Scientist: The surface this antibody Fv covers lies mainly on the last helix and C-terminal tail of a DUF2384 domain-containing protein from Acetobacteraceae.
The target sequence is: MYPVTVAKVAAALGGTRTLGAVPSTVGELAEAVAHGLPRGVVREIAANAAPRGKEARQVVADLVVSPATLKRNERLSPSASERAERLARVVALAQQALGDADQARIWLNEPHSLLDGRQPIHVAATDLGARQVERILVNIEYGLPI
The starting binder is: VH: EVQLVESGGGLVQPGGSLRLSCAASEFTLSDYGMSWVRQAPGKGLEWVSVILYGDRTLYADSVKGRFTISRDNSKNTLYLQMNSLRAEDTGVYYCARAGIEDPPYWGQGTLVTVSS VL: DIQMTQSPSSLSASVGDRVTITCQASQDKVKFLNWYQQKPGKAPKLLIFDASNLQTGVPSRFSASGSGTDFTFTISSLQPEDIATYYCHQISRNTRTFGQGTRLEIK

The predicted pose of the binder on its target:
Amino acid sequence: MYPVTVAKVAAALGGTRTLGAVPSTVGELAEAVAHGLPRGVVREIAANAAPRGKEARQVVADLVVSPATLKRNERLSPSASERAERLARVVALAQQALGDADQARIWLNEPHSLLDGRQPIHVAATDLGARQVERILVNIEYGLPI
Amino acid sequence: EVQLVESGGGLVQPGGSLRLSCAASEFTLSDYGMSWVRQAPGKGLEWVSVILYGDRTLYADSVKGRFTISRDNSKNTLYLQMNSLRAEDTGVYYCARAGIEDPPYWGQGTLVTVSS
Amino acid sequence: DIQMTQSPSSLSASVGDRVTITCQASQDKVKFLNWYQQKPGKAPKLLIFDASNLQTGVPSRFSASGSGTDFTFTISSLQPEDIATYYCHQISRNTRTFGQGTRLEIK
Repeated sequence: MYPVTVAKVAAALGGTRTLGAVPSTVGELAEAVAHGLPRGVVREIAANAAPRGKEARQVVADLVVSPATLKRNERLSPSASERAERLARVVALAQQALGDADQARIWLNEPHSLLDGRQPIHVAATDLGARQVERILVNIEYGLPI
Repeated sequence: EVQLVESGGGLVQPGGSLRLSCAASEFTLSDYGMSWVRQAPGKGLEWVSVILYGDRTLYADSVKGRFTISRDNSKNTLYLQMNSLRAEDTGVYYCARAGIEDPPYWGQGTLVTVSS
Repeated sequence: DIQMTQSPSSLSASVGDRVTITCQASQDKVKFLNWYQQKPGKAPKLLIFDASNLQTGVPSRFSASGSGTDFTFTISSLQPEDIATYYCHQISRNTRTFGQGTRLEIK
């Protein structure tokens, strides 16, 4: 299940200003990830996902790529781009499910009982963890299945 | 073992009120979306209401303004306050828990009869 | 609310028959579509979720498909234990709606 539009994921990555040519399909997004996303997406994800403050934003940015690697390269590797897209998808889904960017940011950073007390943004750093977080967010939005 | 036990049904006159309860055990009620679904005798299922994360509530048009879903997390109990009852509200009322990674669970139901 | 029109309202078939039930939504706003089985005196049982996904433990003779406003549920080879009433159930962001049900009997 892909519960958010590519447009919402692209917005979480920084939209036109960061991406330039904004993907409109899953295939175009996948191609952009395989090519390597612009390094500016890391700042955009951190701004959307982290609590306020420079240190908190750096913790989230580090989930995508090391500061040294980020500084050296204008484009992320394909693997870092996959991590960026995954976090952006979770951010976009949280914003959709909770209806508010600030509430989404708070939720992503609070310990969650269904995640064994871990914070959703950190659980989402892996593919299986992101799937767990996405299922919880879909349940928040819809209460499925009933 | 997960259990949902409904209570509070009974006979009431039109215009009256009832409060249904659904006691939950073996899970934390606030972690799940919780619904009321009703079924009139010999008729089909009708969704009534759901309470979701952050106590966001939704209602069927047929009950909006008359019914209120709520929960008390300290008692792990779901409620349905039913006001201005009508004959068409007659039926068995089920409480149900949404599944996330588990299947959904349904209670056994409680009968509400609205009759002069 | 979104209306769900389920067809037929009742159906009589023989063991081994292919059975088809349809649901049509009044608006193209359905996010998730589920299928339930209810036997007399019992709570409903979820068979299929999100249009086509078989719930764990449900026999493979049950299947479903559809999108938009048109949804179909199929029993490939009817068994005696499949006597029940079947419901579609739509979930959208703001409402949920059951179809009126299809009562299935064995000839």

Colleague: All structures and binding effects here are computed and would need experiments to confirm them. HC and LC mark the binder's heavy and light chains, each numbered sequentially; residues without a chain label are the target's.

Scientist: What would you anticipate from methionine in place of HC Gly33, isoleucine in place of HC Ala98 and tryptophan in place of LC Phe32?

Colleague: A predicted decline. HC Met33 reaches the target's Gly143 and Leu144, but HC Ile98 loses alanine's packing against Ile146. LC Trp32 trades Met1, Val138 and Tyr142 for Pro145. The pose shifts and HC Glu101 loses its salt bridge to Arg135, perhaps because the added bulk displaces the tail.

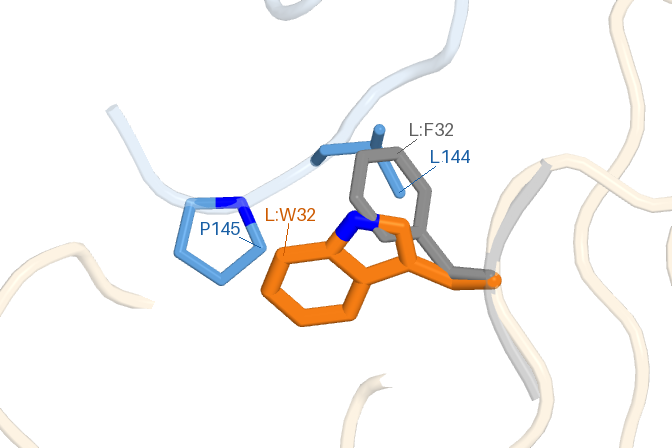
Tryptophan in place of LC Phe32 near Leu144 and Pro145, with the old binder overlaid on the new pose, the old side chain gray, the new orange and target residues blue. These views use one predicted model apiece and draw its polar contacts as dashes; the text counts only contacts that most of the models share.

Scientist: What's the effect of proline in place of HC Arg56, valine in place of HC Ala98 and glycine in place of LC Arg96?

Colleague: Strongly negative, with no reliable pose predicted. In the starting design, HC Arg56 and LC Arg96 hydrogen-bond to the backbone of Glu141 and Tyr142, respectively. Neither replacement has a side chain able to do that, and valine may crowd the tail.

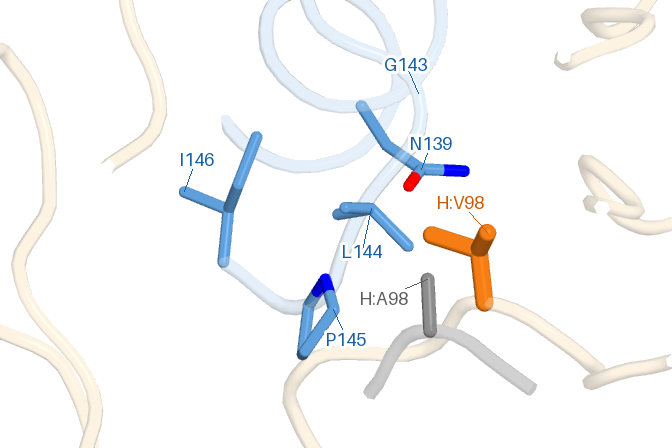
Valine in place of HC Ala98, with target Gly143 through Ile146.

Scientist: With glutamine in place of HC Tyr53, isoleucine in place of LC Phe32 and tryptophan in place of LC His89, is the binder less sticky?

Colleague: Yes, far less in the prediction, which yields no trustworthy complex. The original rings rest against hydrophobic groups: HC Tyr53 on Leu98, Trp107 and Ile140, LC Phe32 around Val138 and Leu144, and LC His89 on Ile146. Any of the swaps could spoil that fit.

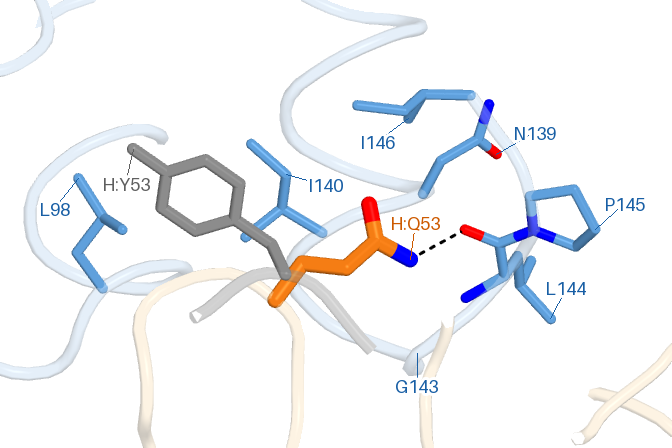
Glutamine in place of HC Tyr53, with target Leu98, Asn139 and Ile140.

Scientist: If the running best acquires phenylalanine in place of HC Arg56 and asparagine in place of LC Asp50, which way does binding move?

Colleague: Sharply downward, most likely; the pose becomes uncertain. Phenylalanine cannot make arginine's hydrogen bond to Glu141, while LC Asp50 only grazes Met1. These contacts don't settle the cause.

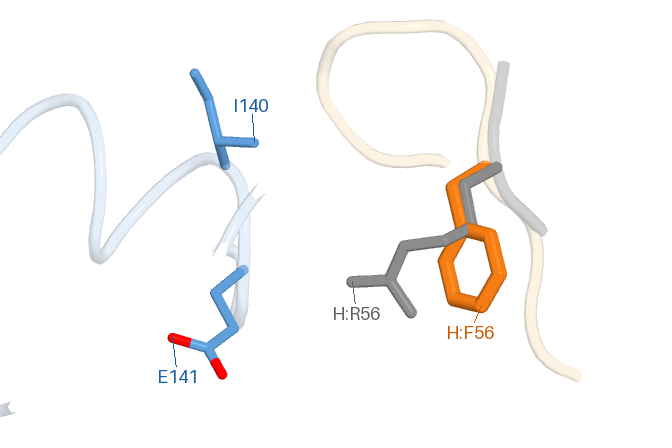
Phenylalanine in place of HC Arg56, overlaid on the earlier pose near Ile140 and Glu141.

Scientist: What would you expect from leucine in place of LC Phe32 and lysine in place of LC Arg96?

Colleague: Essentially no predicted change. Lysine preserves the bond to Tyr142's backbone. Leucine gives up phenylalanine's contacts for Pro145, and HC Gly99 gains a backbone bond to that proline, so gains may offset losses. The starting design remains the running best.

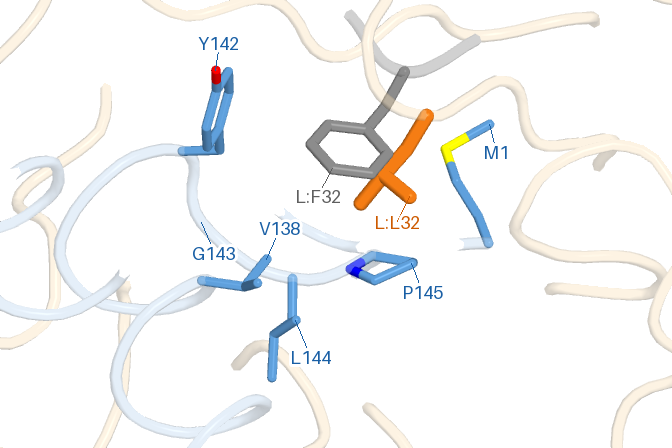
Leucine in place of LC Phe32, with target Val138, Tyr142, Leu144 and Pro145.

Scientist: What's the effect of glycine in place of HC Ala98 and threonine in place of LC Lys31?

Colleague: Positive, as modelled, and both carry forward. Threonine keeps lysine's contact with Tyr142. Alanine presses against Gly143 and Ile146, whereas glycine just brushes the tail. Losing the methyl may let the tail settle closer, though neither mutation is tested alone.

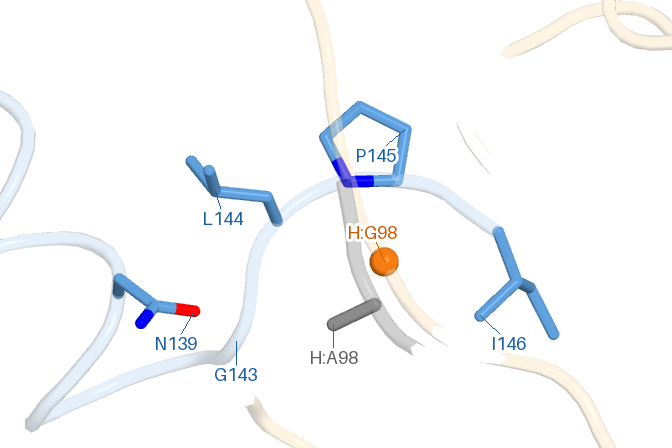
Glycine in place of HC Ala98, with target Gly143 through Ile146.

Scientist: Do alanine in place of HC Gly33, glycine in place of HC Asp102 and arginine in place of LC Ser92 make it less sticky?

Colleague: No, it is predicted to be stickier, and this becomes the running best. HC Gly33 only skims Asn139, while alanine's methyl meets Gly143, plausibly filling a small gap. HC position 102 still has no steady contact, and LC position 92 still just grazes Tyr142. HC Pro104 and HC Trp106 lose Ile146, so contacts only partly explain the gain.

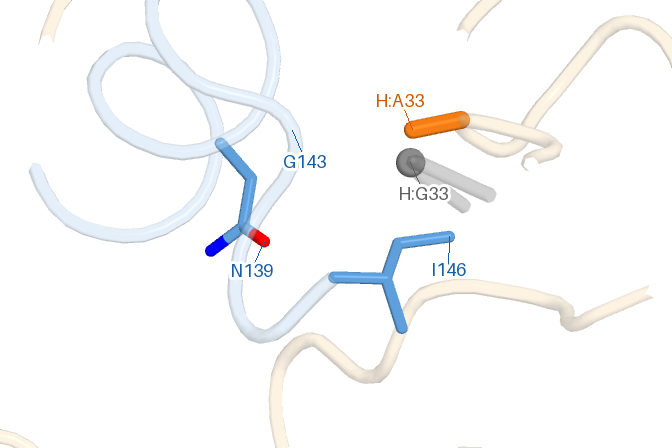
Alanine in place of HC Gly33, with target Asn139, Gly143 and Ile146.

Scientist: Suppose it acquires tyrosine in place of HC Arg97, threonine in place of HC Ile100 and methionine in place of LC Arg96. Which direction then?

Colleague: Far downward, most likely, with no dependable pose. HC Arg97 hardly meets the target, but HC Ile100 lies against Leu114, Arg135 and Asn139, where threonine offers less nonpolar surface. Methionine cannot replace LC Arg96's hydrogen bond to Tyr142, which may matter, since the variant keeping it through lysine holds steady.

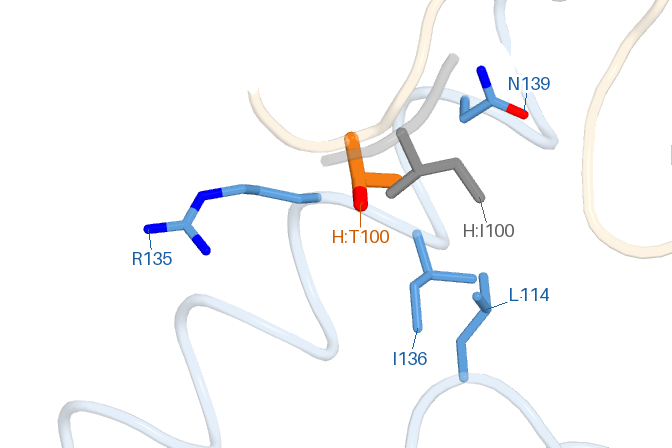
Threonine in place of HC Ile100, with target Leu114, Arg135 and Asn139.

Scientist: What do you anticipate from lysine in place of HC Leu52, phenylalanine in place of HC Arg56 and tyrosine in place of HC Gly99?

Colleague: A steep predicted decline, without a credible pose. HC Gly99 bonds backbone to backbone with Leu144, an approach that may leave no room for a ring. Lysine puts a charge where leucine skirts Ile140 through Gly143, and phenylalanine again cannot bond to Glu141.

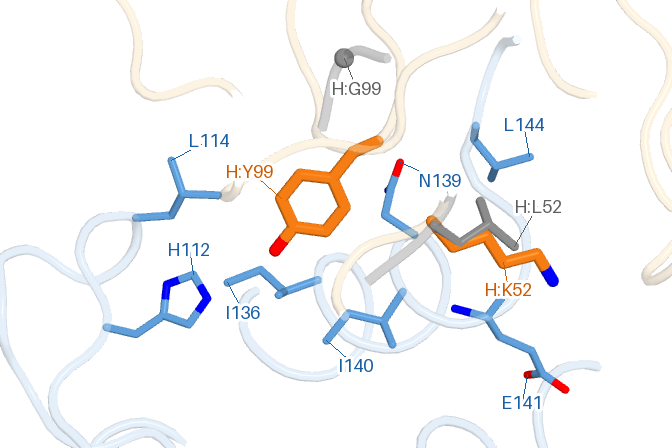
Tyrosine in place of HC Gly99 and lysine in place of HC Leu52, overlaid on the earlier pose near Asn139, Ile140 and Leu144.

Scientist: What's the effect of lysine in place of HC Arg56, proline in place of HC Ile100 and lysine in place of HC Pro103?

Colleague: Positive in the prediction, and all are kept. Proline leaves isoleucine's contacts with Leu114 and Arg135, meets Ile140 and bonds through its backbone to Asn139; its ring may also steady the loop. HC Glu101 exchanges its Arg135 salt bridge for contact with Leu114, and HC Lys103 newly brushes Pro145. HC Lys56 drops the Glu141 bond and only skims Gln96 through Gly99 of the target, so that bond appears dispensable.

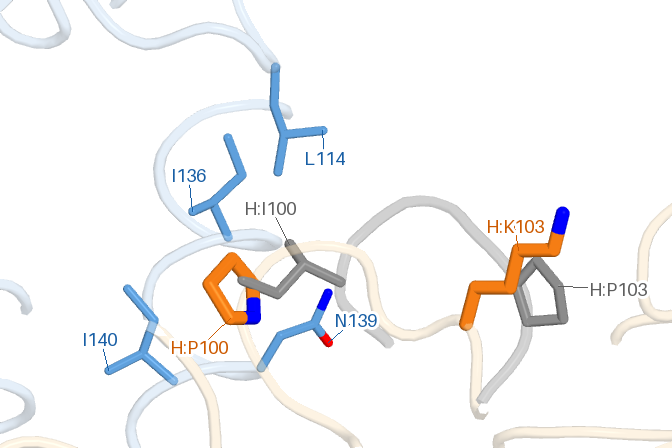
Proline in place of HC Ile100 and lysine in place of HC Pro103, with Leu114, Asn139 and Ile140 and the old binder overlaid on the new pose.

Scientist: With valine in place of HC Ala33, isoleucine in place of LC Phe32 and methionine in place of LC Ile91, is it less sticky?

Colleague: Yes, much less, as computed. Valine still meets Gly143, and isoleucine keeps phenylalanine's partners while adding Asn139. But LC Met91 lets go of Pro145 and Ile146, and the hydrogen bonds from HC Pro100 to Asn139 and LC Asn34 to Pro145 disappear. A new salt bridge from LC Asp50 to Arg135 apparently cannot make up for a looser hold on the tail.

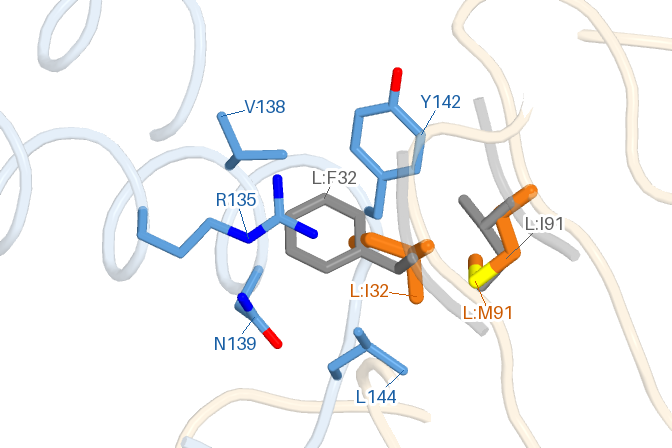
Isoleucine in place of LC Phe32 and methionine in place of LC Ile91, with Val138, Tyr142 and Leu144 and the old binder overlaid on the new pose.

Scientist: Where would binding move with lysine in place of HC Leu52, serine in place of HC Gly98 and glutamine in place of LC Phe32?

Colleague: Steeply downward, most likely; no convincing pose emerges. Glutamine is a polar substitute for a ring lying against Val138, Tyr142 and Leu144. Serine may crowd the tail that glycine just brushes, and lysine again brings charge beside it.

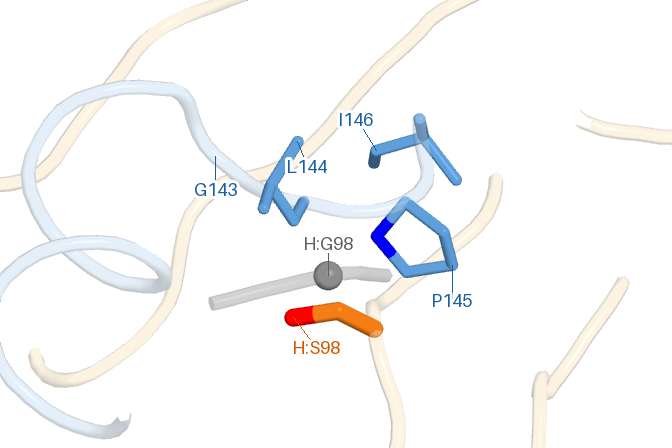
Serine in place of HC Gly98, overlaid on the earlier pose near Gly143 through Ile146.

Scientist: What would you expect from alanine in place of each of HC Gly98, HC Gly99 and HC Pro100?

Colleague: A large predicted decline, although the backbone bonds to Leu144 and Asn139 survive. HC Ala98 meets Gly143, HC Ala100 trades Ile140 for Leu114, and HC Ala96 loses Ile146 as other residues pick it up. The contacts explain little; glycine and proline may favor a loop shape that alanines don't.

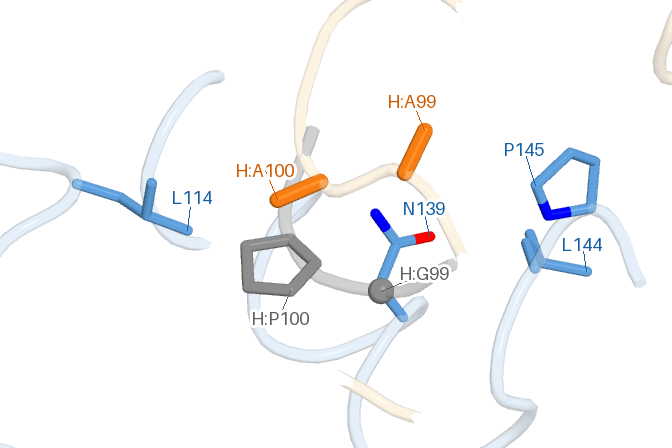
Alanine in place of HC Pro100 and HC Gly99, with Leu114, Asn139 and Leu144 and the old binder overlaid on the new pose.

Scientist: What's the effect of asparagine in place of HC Ser35, tryptophan in place of HC Gly98 and glycine in place of HC Pro100?

Colleague: Strongly negative, and no pose is predicted reliably. HC Ser35 touches Ile146 and HC Gly98 borders the tail, so larger side chains may obstruct it. Glycine also removes the proline ring that meets Ile140.

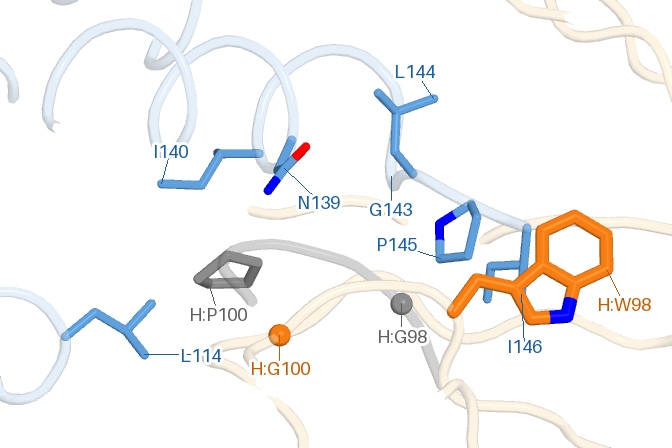
Glycine in place of HC Pro100 and tryptophan in place of HC Gly98, overlaid on the earlier pose near Asn139, Ile140 and Ile146.

Scientist: Which design is best overall?

Colleague: The one carrying HC Ala33, HC Lys56, HC Gly98, HC Pro100, HC Gly102, HC Lys103, LC Thr31 and LC Arg92. It is predicted to bind far better than the start, with a confidently modelled interface.
Its sequence is: VH: EVQLVESGGGLVQPGGSLRLSCAASEFTLSDYAMSWVRQAPGKGLEWVSVILYGDKTLYADSVKGRFTISRDNSKNTLYLQMNSLRAEDTGVYYCARGGPEGKPYWGQGTLVTVSS VL: DIQMTQSPSSLSASVGDRVTITCQASQDKVTFLNWYQQKPGKAPKLLIFDASNLQTGVPSRFSASGSGTDFTFTISSLQPEDIATYYCHQIRRNTRTFGQGTRLEIK

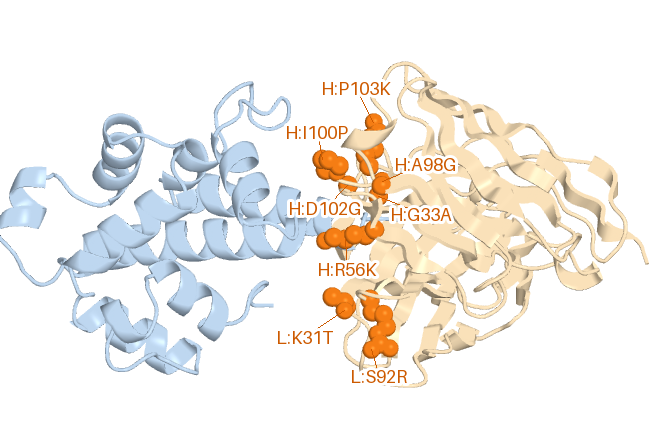
The final complex, with the target pale blue, the binder pale orange and side chains that differ from the start as orange spheres.

Scientist: So what does this target want from a binder?

Colleague: The predictions favor a close fit around its tail, Tyr142 through Ile146. LC Phe32 and LC Ile91 supply hydrophobic contact there, with HC Ser35, HC Ala96 and LC His89 surrounding Ile146. The tail's backbone wants hydrogen-bond partners: HC Gly99, LC Asn34, LC Tyr36 and LC Arg96, where lysine also seems acceptable. On the helix, LC Arg93 pairs with Glu141, and the rings of HC Tyr53 and HC Pro100 cover Ile140.

They also favor small residues beside the tail: alanine at HC 33 and glycine at HC 98 and 99. They argue against bulk at those positions, a polar side chain at LC 32 and losing the hydrogen-bond donor at LC 96. Because the mutations come in groups, each individual preference remains an inference.